Designing an antibody Fv against a barstar domain protein

The target is a barstar (barnase inhibitor) domain-containing protein from Eubacteriales.

Target sequence: MKLLLLDMNEMESEEAVHNYLMEKLAFPDYYGKNLDALSDMLTDGAAGNVCVELVRCTALDAPVKKFEAKLETVLEDAAQTVEERDGKFYAVFAGFEPLEPSSMWG

Starting Fv, numbered sequentially along each chain: VH: QVQLVESGGGVVQPGGSLRLSCAASGFKFDVLDMHWVRQVPGKGLEWVAIIGGIVGSKYYADSVQGRFTISRDNSKKTLFLRMNSLRAEDTAVYYCAKNPNGRETMDYWGQGTLVTVSS VL: DIQMTQSPSTLSASVGDRVTITCRASQGIDDYLAWYQQKPGKAPKLLIYKASNLQSGVPSRFSGSGSGTEFTLTITSLQPEDFATYYCQQYYYGYTFGQGTKVEIK

The two are predicted to dock like this:
Amino acid sequence: MKLLLLDMNEMESEEAVHNYLMEKLAFPDYYGKNLDALSDMLTDGAAGNVCVELVRCTALDAPVKKFEAKLETVLEDAAQTVEERDGKFYAVFAGFEPLEPSSMWG
Amino acid sequence: QVQLVESGGGVVQPGGSLRLSCAASGFKFDVLDMHWVRQVPGKGLEWVAIIGGIVGSKYYADSVQGRFTISRDNSKKTLFLRMNSLRAEDTAVYYCAKNPNGRETMDYWGQGTLVTVSS
Amino acid sequence: DIQMTQSPSTLSASVGDRVTITCRASQGIDDYLAWYQQKPGKAPKLLIYKASNLQSGVPSRFSGSGSGTEFTLTITSLQPEDFATYYCQQYYYGYTFGQGTKVEIK
Repeated sequence: MKLLLLDMNEMESEEAVHNYLMEKLAFPDYYGKNLDALSDMLTDGAAGNVCVELVRCTALDAPVKKFEAKLETVLEDAAQTVEERDGKFYAVFAGFEPLEPSSMWG
Repeated sequence: QVQLVESGGGVVQPGGSLRLSCAASGFKFDVLDMHWVRQVPGKGLEWVAIIGGIVGSKYYADSVQGRFTISRDNSKKTLFLRMNSLRAEDTAVYYCAKNPNGRETMDYWGQGTLVTVSS
Repeated sequence: DIQMTQSPSTLSASVGDRVTITCRASQGIDDYLAWYQQKPGKAPKLLIYKASNLQSGVPSRFSGSGSGTEFTLTITSLQPEDFATYYCQQYYYGYTFGQGTKVEIK
């Protein structure tokens, strides 16, 4: 299973998040860089067998917080959809602080 | 079917130590986040700690930070809470709980194990 | 920490009544709120996640609403098995439970 850390504290914008996911999950060049496209990629198996761990932005007034909430909904819905089919996508969330690299890779 | 069974509760003196166990089955234990939540008899719920599945990240309530350690053994599908420097206010029923895939809401809980810290 | 305050602390109602429980957050939590039911001597049971989504297997007489700082759990036709204590819980930043609302059946 491929593990991807998505640390929202390192993200300047919504586009930065989409670029990161596209690169790390090797999405095709037609990836639309929007949440509907992301949902399709995750539920169609384009990423393969993957777990995304989302670390929430600790700055509650950061510009990305509203996008972060929408992104979490997409990750949650994709995980539910593929789990009903014995799917290959997992999403987990860290509630408080950015993870240290050693704890991320366990 | 998901099952979570806590054990290891008992009576301990202030300053003592105790390790709780939670035996898990019926879900992807090594992937999903696990929690400890406690409840003083006749009182409300208090979240204690979370441990991530794959990454194994750990977070604690301020009231237990530095005294309690959450851990997991994925080969035995067992969650642990090591409690050191116990205080009277740590007296509670301790529940383990799991998150479902892609959500942080505790969808399954164990039956709880009672810890009593008494002189 | 985000504090969660429930009201009322206790209520008495008859079978068939409409019951409303309120939960207030000390700061905005978007819709990252769950409701749990706990019967005496039992572990809590998840009822509602993400403020308004009914957990699988929960009767449709339960519903949740709200966003931001104010949230409501409603039982539209109280049944004898609904005698319990109800807790809200935020999971926007950390994990904080309300103090509970005990529903007593007359």

Nothing here is measured: every structure and outcome is a computed prediction.

1. VH Val31 rests against target Met1 and Tyr90, while framework residue VL Tyr49 grazes target Glu76. What is the expected affinity change for VH V31Y with VL Y49S? Result: a decrease. The model cannot place this design reliably. Tyrosine may be too bulky at VH 31, but either substitution could be responsible. The starting Fv remains the parent sequence.

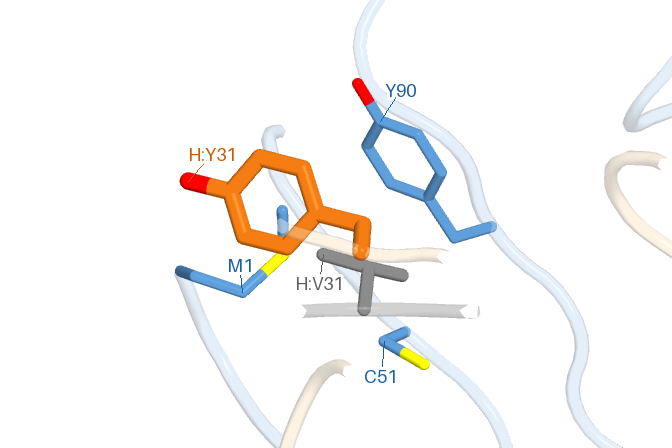
VH V31Y beside target Met1, Cys51 and Tyr90, with the old side chain gray, the new one orange and target residues blue. Each close-up shows one of several predicted models, with close polar atoms joined by dashes; only those that persist from model to model count as bonds in the text.

2. In CDR-H3, VH Pro100 makes no lasting contact, while VH Asn101 touches target Tyr90 and hydrogen-bonds to the backbone of Phe89 and Ala91. Would VH P100A with N101H give a better binder? Result: no, a far worse one is predicted. No dependable complex emerges. Histidine may miss asparagine's hydrogen bonds, or losing proline may loosen the loop.

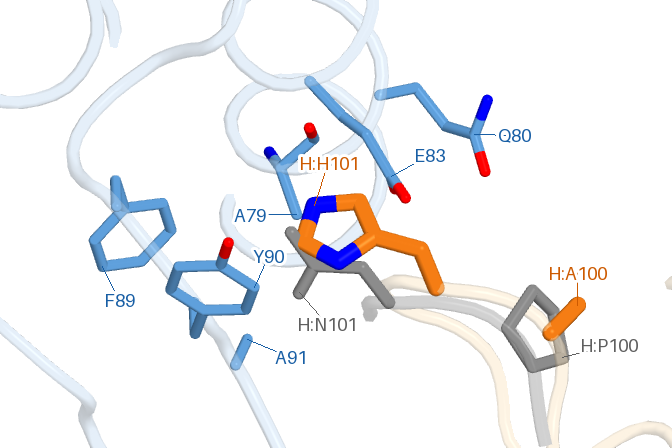
VH N101H and P100A, overlaid on the parent's pose, near target Phe89, Tyr90 and Ala91.

3. VH Gly102 shares a backbone-to-backbone hydrogen bond with target Ala91. Where does VH G102R stand relative to the parent sequence? Result: far behind in predicted binding, with no reliable placement. Such a close approach between backbones probably leaves no room for a side chain, or needs a conformation that favors glycine.

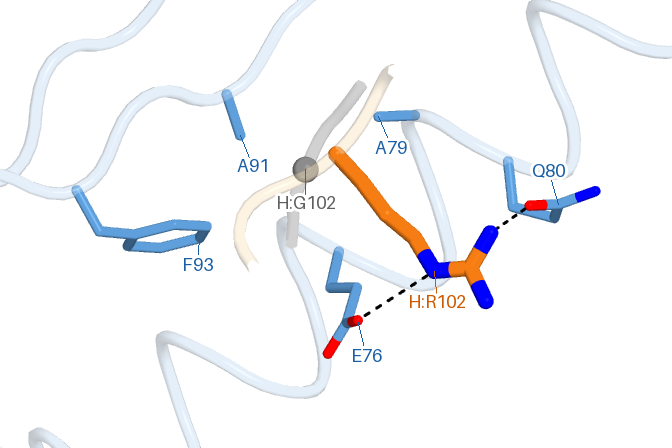
VH G102R near target Glu76, Ala91 and Phe93.

4. VH G102S puts a small side chain on that same glycine, and VL Y49R replaces the tyrosine skimming target Glu76. How is affinity expected to change? Result: a large decrease. The binding geometry is uncertain. Even serine may be too much at VH 102, though the VL substitution clouds that reading.

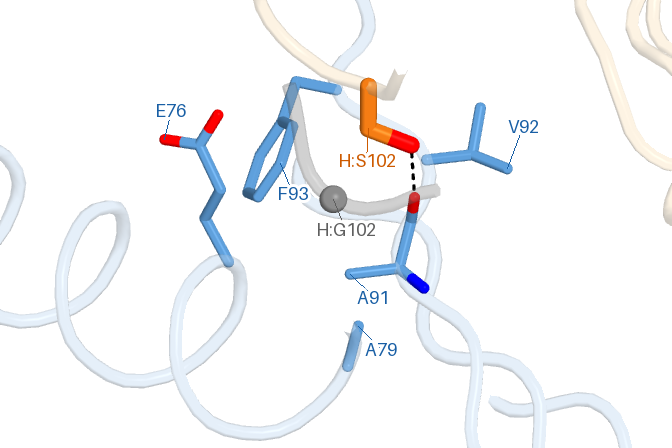
VH G102S near target Ala91, Val92 and Phe93.

5. VH V55G removes a CDR-H2 side chain touching target Leu3, Glu53, Leu99 and Ser103. VH N101Q lengthens the backbone-binding asparagine, and VL Y92F alters a ring lying against target Leu60 and Lys65. Would this design bind better? Result: no, it is predicted to bind far worse. Without a credible complex, the cause is open, although glutamine could overshoot asparagine's partners.

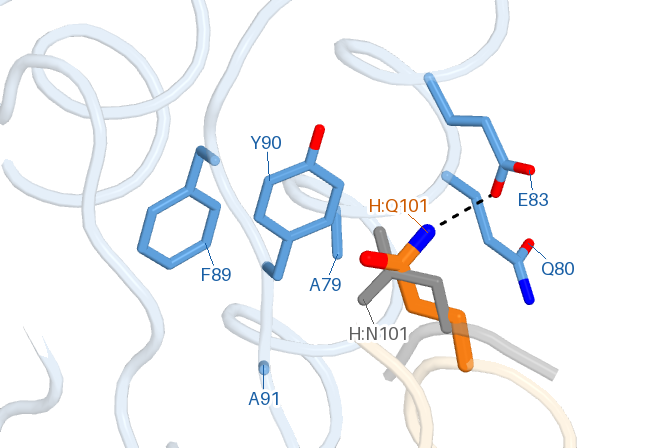
VH N101Q near target Glu83, Phe89 and Ala91.

6. VH Tyr59 lies against target Ala94, Phe96, Glu97 and Leu99, and hydrogen-bonds to the Glu97 backbone. Where does VH Y59I stand when paired with G102K, at the glycine facing target Ala91? Result: far behind the parent sequence in the prediction, with no settled placement. Losing glycine may suffice to explain this, so the cost of isoleucine is unknown.

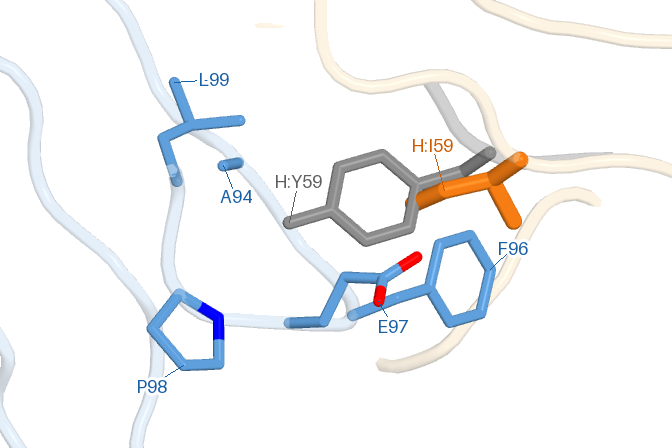
VH Y59I near target Ala94, Phe96, Glu97 and Leu99.

7. VH Arg103 forms a salt bridge with target Glu76, and VL Tyr95 in CDR-L3 meets target Phe96. What affinity change is expected from VH R103Y with VL Y95D? Result: a decrease. The new contacts cannot be read reliably. Removing a charge pair and offering a carboxylate to a hydrophobic ring are both plausible costs.

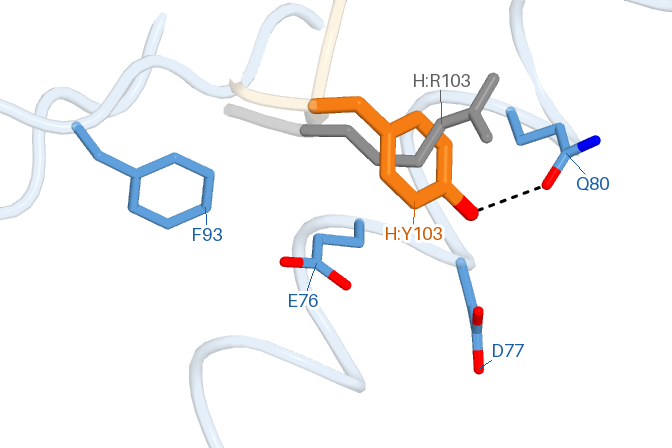
VH R103Y near target Glu76, Asp77, Gln80 and Phe93.

8. In CDR-H1, VH Asp30 has no consistent partner, and VH Asp33 only brushes target Val92 and Phe93. Would VH D30E with D33N give a better binder? Result: yes, by prediction, and both enter the parent sequence. VH Glu30 remains unengaged, but Asn33 hydrogen-bonds to the target Phe93 backbone. Meanwhile, VH Val55 and Ser57 leave target Leu99, and VH Tyr59 loses its hydrogen bond. A neutral amide that can donate a hydrogen bond probably suits this strand better than a carboxylate, though neither substitution is tested alone.

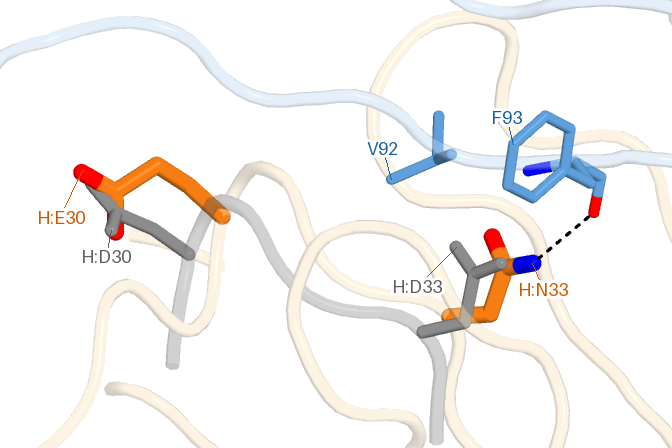
VH D33N and D30E with target Val92 and Phe93.

9. In CDR-H2, VH Gly53 makes no stable contact, while VH Ile54 touches target Leu3 and Cys51. Where does VH G53P with I54V stand against the parent sequence? Result: ahead in predicted binding, so both are kept. VH Pro53 meets target Cys51 and Val92. VH Val54 contacts target Leu5 and Glu53, bonding to the latter through its own backbone. Elsewhere, VH Glu104 gains a hydrogen bond to the target Gly95 backbone. Together, the substitutions may stiffen the loop and seat it better on the target's strands.

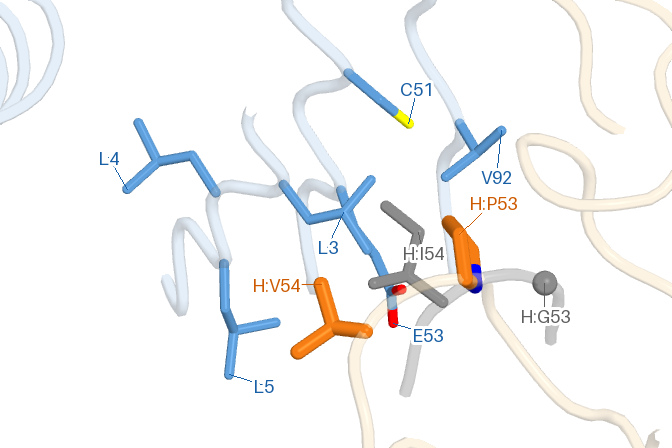
VH I54V and G53P near target Leu3, Leu5, Cys51, Glu53 and Val92.

10. VH Ser57 now hydrogen-bonds to target Glu53. What is the expected affinity change for VH S57V? Result: an increase, and the substitution is carried forward. VH Val57 nestles against target Glu53, as does VH Pro53, which leaves target Cys51. Glutamate has a nonpolar stem, and covering it may be worth more than a hydrogen bond that water can replace.

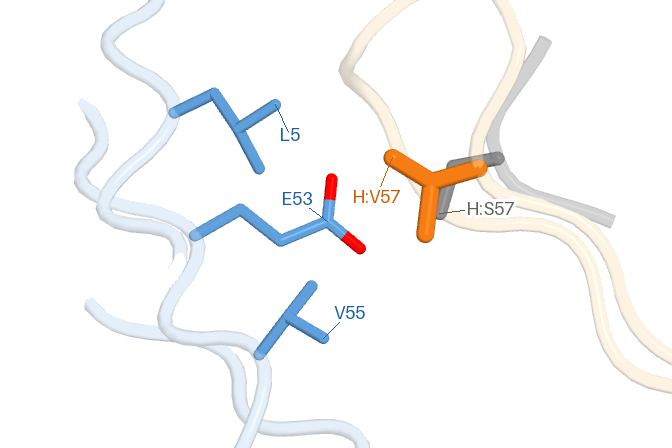
VH S57V near target Leu5, Glu53 and Val55.

11. VH Gly52 just reaches target Glu53, and the backbone of VL Tyr91 hydrogen-bonds to target Arg56. Would VH G52E with VL Y91L give a better binder? Result: no, a roughly equivalent one is predicted, and the parent sequence stays. The Fv shifts, VH Glu52 touches target Ala94 and the like-charged Glu53, and VL Leu91 disengages. New contacts elsewhere may offset the repulsion and losses, but the balance is unclear.

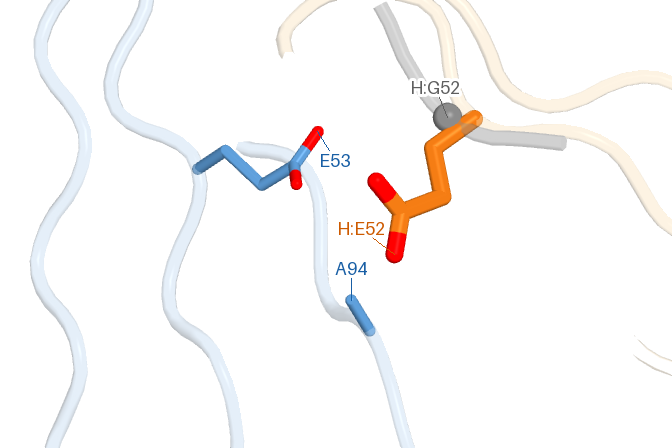
VH G52E near target Glu53 and Ala94.

12. VL Tyr32 in CDR-L1 touches target Arg56 and hydrogen-bonds to Glu72. VL Tyr92 rests on target Leu60, and VL Gly94 pairs backbones with target Gly95. Where does a design with VL Y32F, Y92F and G94S stand? Result: ahead of the parent sequence in predicted binding, and all three are kept. The Fv repositions, bringing both phenylalanines against target Glu97. VL Phe92 also pairs backbones with that residue and touches target Leu99, while VL Ser94 meets target Phe96. VH Arg103 no longer lies against target Glu76. A closer fit to this target loop probably explains the gain, which belongs to the three jointly.

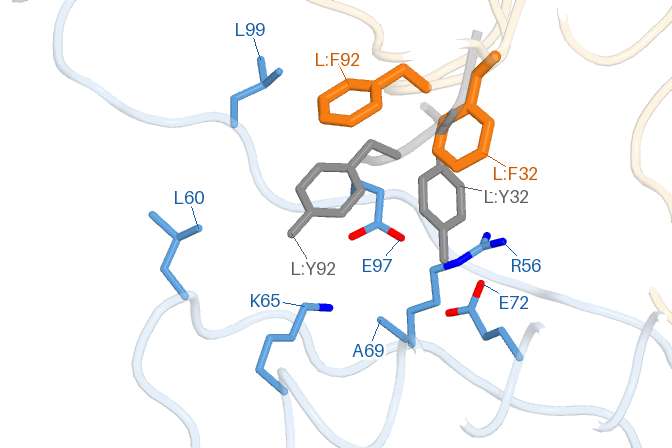
VL Y92F and Y32F with target Arg56, Leu60, Glu72, Glu97 and Leu99.

13. VL F92Y restores the hydroxyl on the ring now touching target Glu97 and Leu99. What affinity change is expected? Result: none to speak of, so phenylalanine stays. Tyrosine keeps the backbone bond but leaves target Leu99, which VL Ile2 picks up. The hydroxyl apparently matters little here.

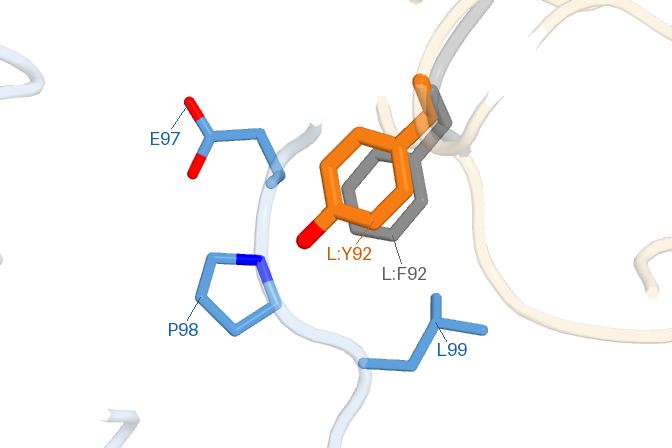
VL F92Y near target Glu97, Pro98 and Leu99.

14. VH Asn101 now touches target Ala79 and Tyr90, and hydrogen-bonds to Glu83 and the backbone of Phe89 and Ala91. Would VH N101L give a better binder? Result: no, a far worse one is predicted. Leucine retains only the Tyr90 contact, and CDR-H1 and CDR-H2 lose contacts too. Because the two side chains are similar in size, the missing hydrogen bonds are the likely cause.

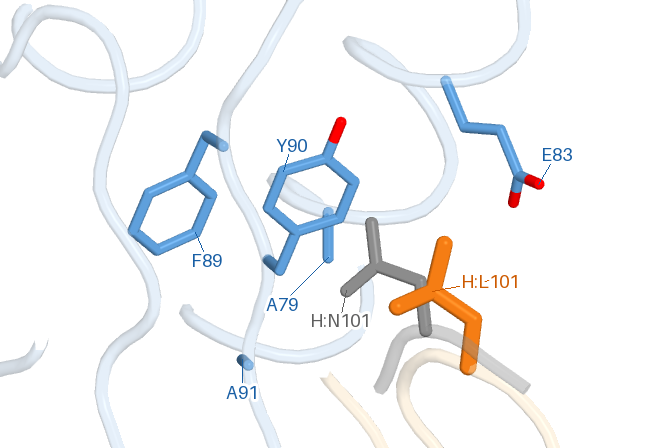
VH N101L near target Glu83, Phe89, Tyr90 and Ala91.

15. VH Gly52 grazes target Glu53, VH Pro53 sits against target Leu3, Glu53 and Val92, and VH Asn101 makes the bonds just described. Where does a design with VH G52Y, P53R and N101W stand? Result: far behind the parent sequence in predicted binding, with no trustworthy placement. Three larger side chains may crowd the interface, though losing asparagine could be enough.

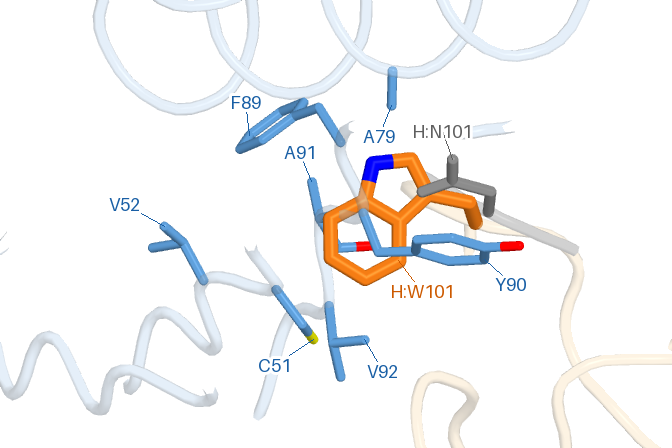
VH N101W, overlaid on the parent's pose, near target Phe89, Tyr90 and Ala91.

Design 12 is the best overall, predicted to bind far better than the start and modelled with a confident interface. It carries VH D30E, D33N, G53P, I54V and S57V, plus VL Y32F, Y92F and G94S.

Final sequence: VH: QVQLVESGGGVVQPGGSLRLSCAASGFKFEVLNMHWVRQVPGKGLEWVAIIGPVVGVKYYADSVQGRFTISRDNSKKTLFLRMNSLRAEDTAVYYCAKNPNGRETMDYWGQGTLVTVSS VL: DIQMTQSPSTLSASVGDRVTITCRASQGIDDFLAWYQQKPGKAPKLLIYKASNLQSGVPSRFSGSGSGTEFTLTITSLQPEDFATYYCQQYFYSYTFGQGTKVEIK

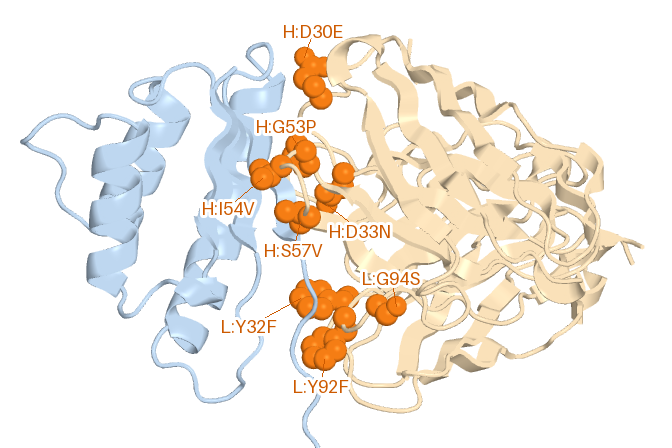
The final complex, with the target pale blue, the binder pale orange and side chains that differ from the start as orange spheres.

The predictions favor a binder that hydrogen-bonds to the target's backbone from Phe89 to Phe93, using asparagine at VH 101, glycine at VH 102 and probably asparagine at VH 33. Around these, they favor compact nonpolar residues: VH Val31 by target Tyr90, and VH Pro53, Val54 and Val57 across target Leu3, Leu5, Glu53 and Val92. VH Glu104 supplies a salt bridge to target Arg56.

Along the target loop from Gly95 to Leu99, the favored design uses aromatic rings at VH 59 and VL 32, 92, 93 and 95, with phenylalanine or tyrosine serving about equally at VL 92. Above all, the predictions argue against replacing VH Asn101 or Gly102. Bulk at VH 31 and an acid at VL 95 also look unpromising, although both are seen only alongside other substitutions.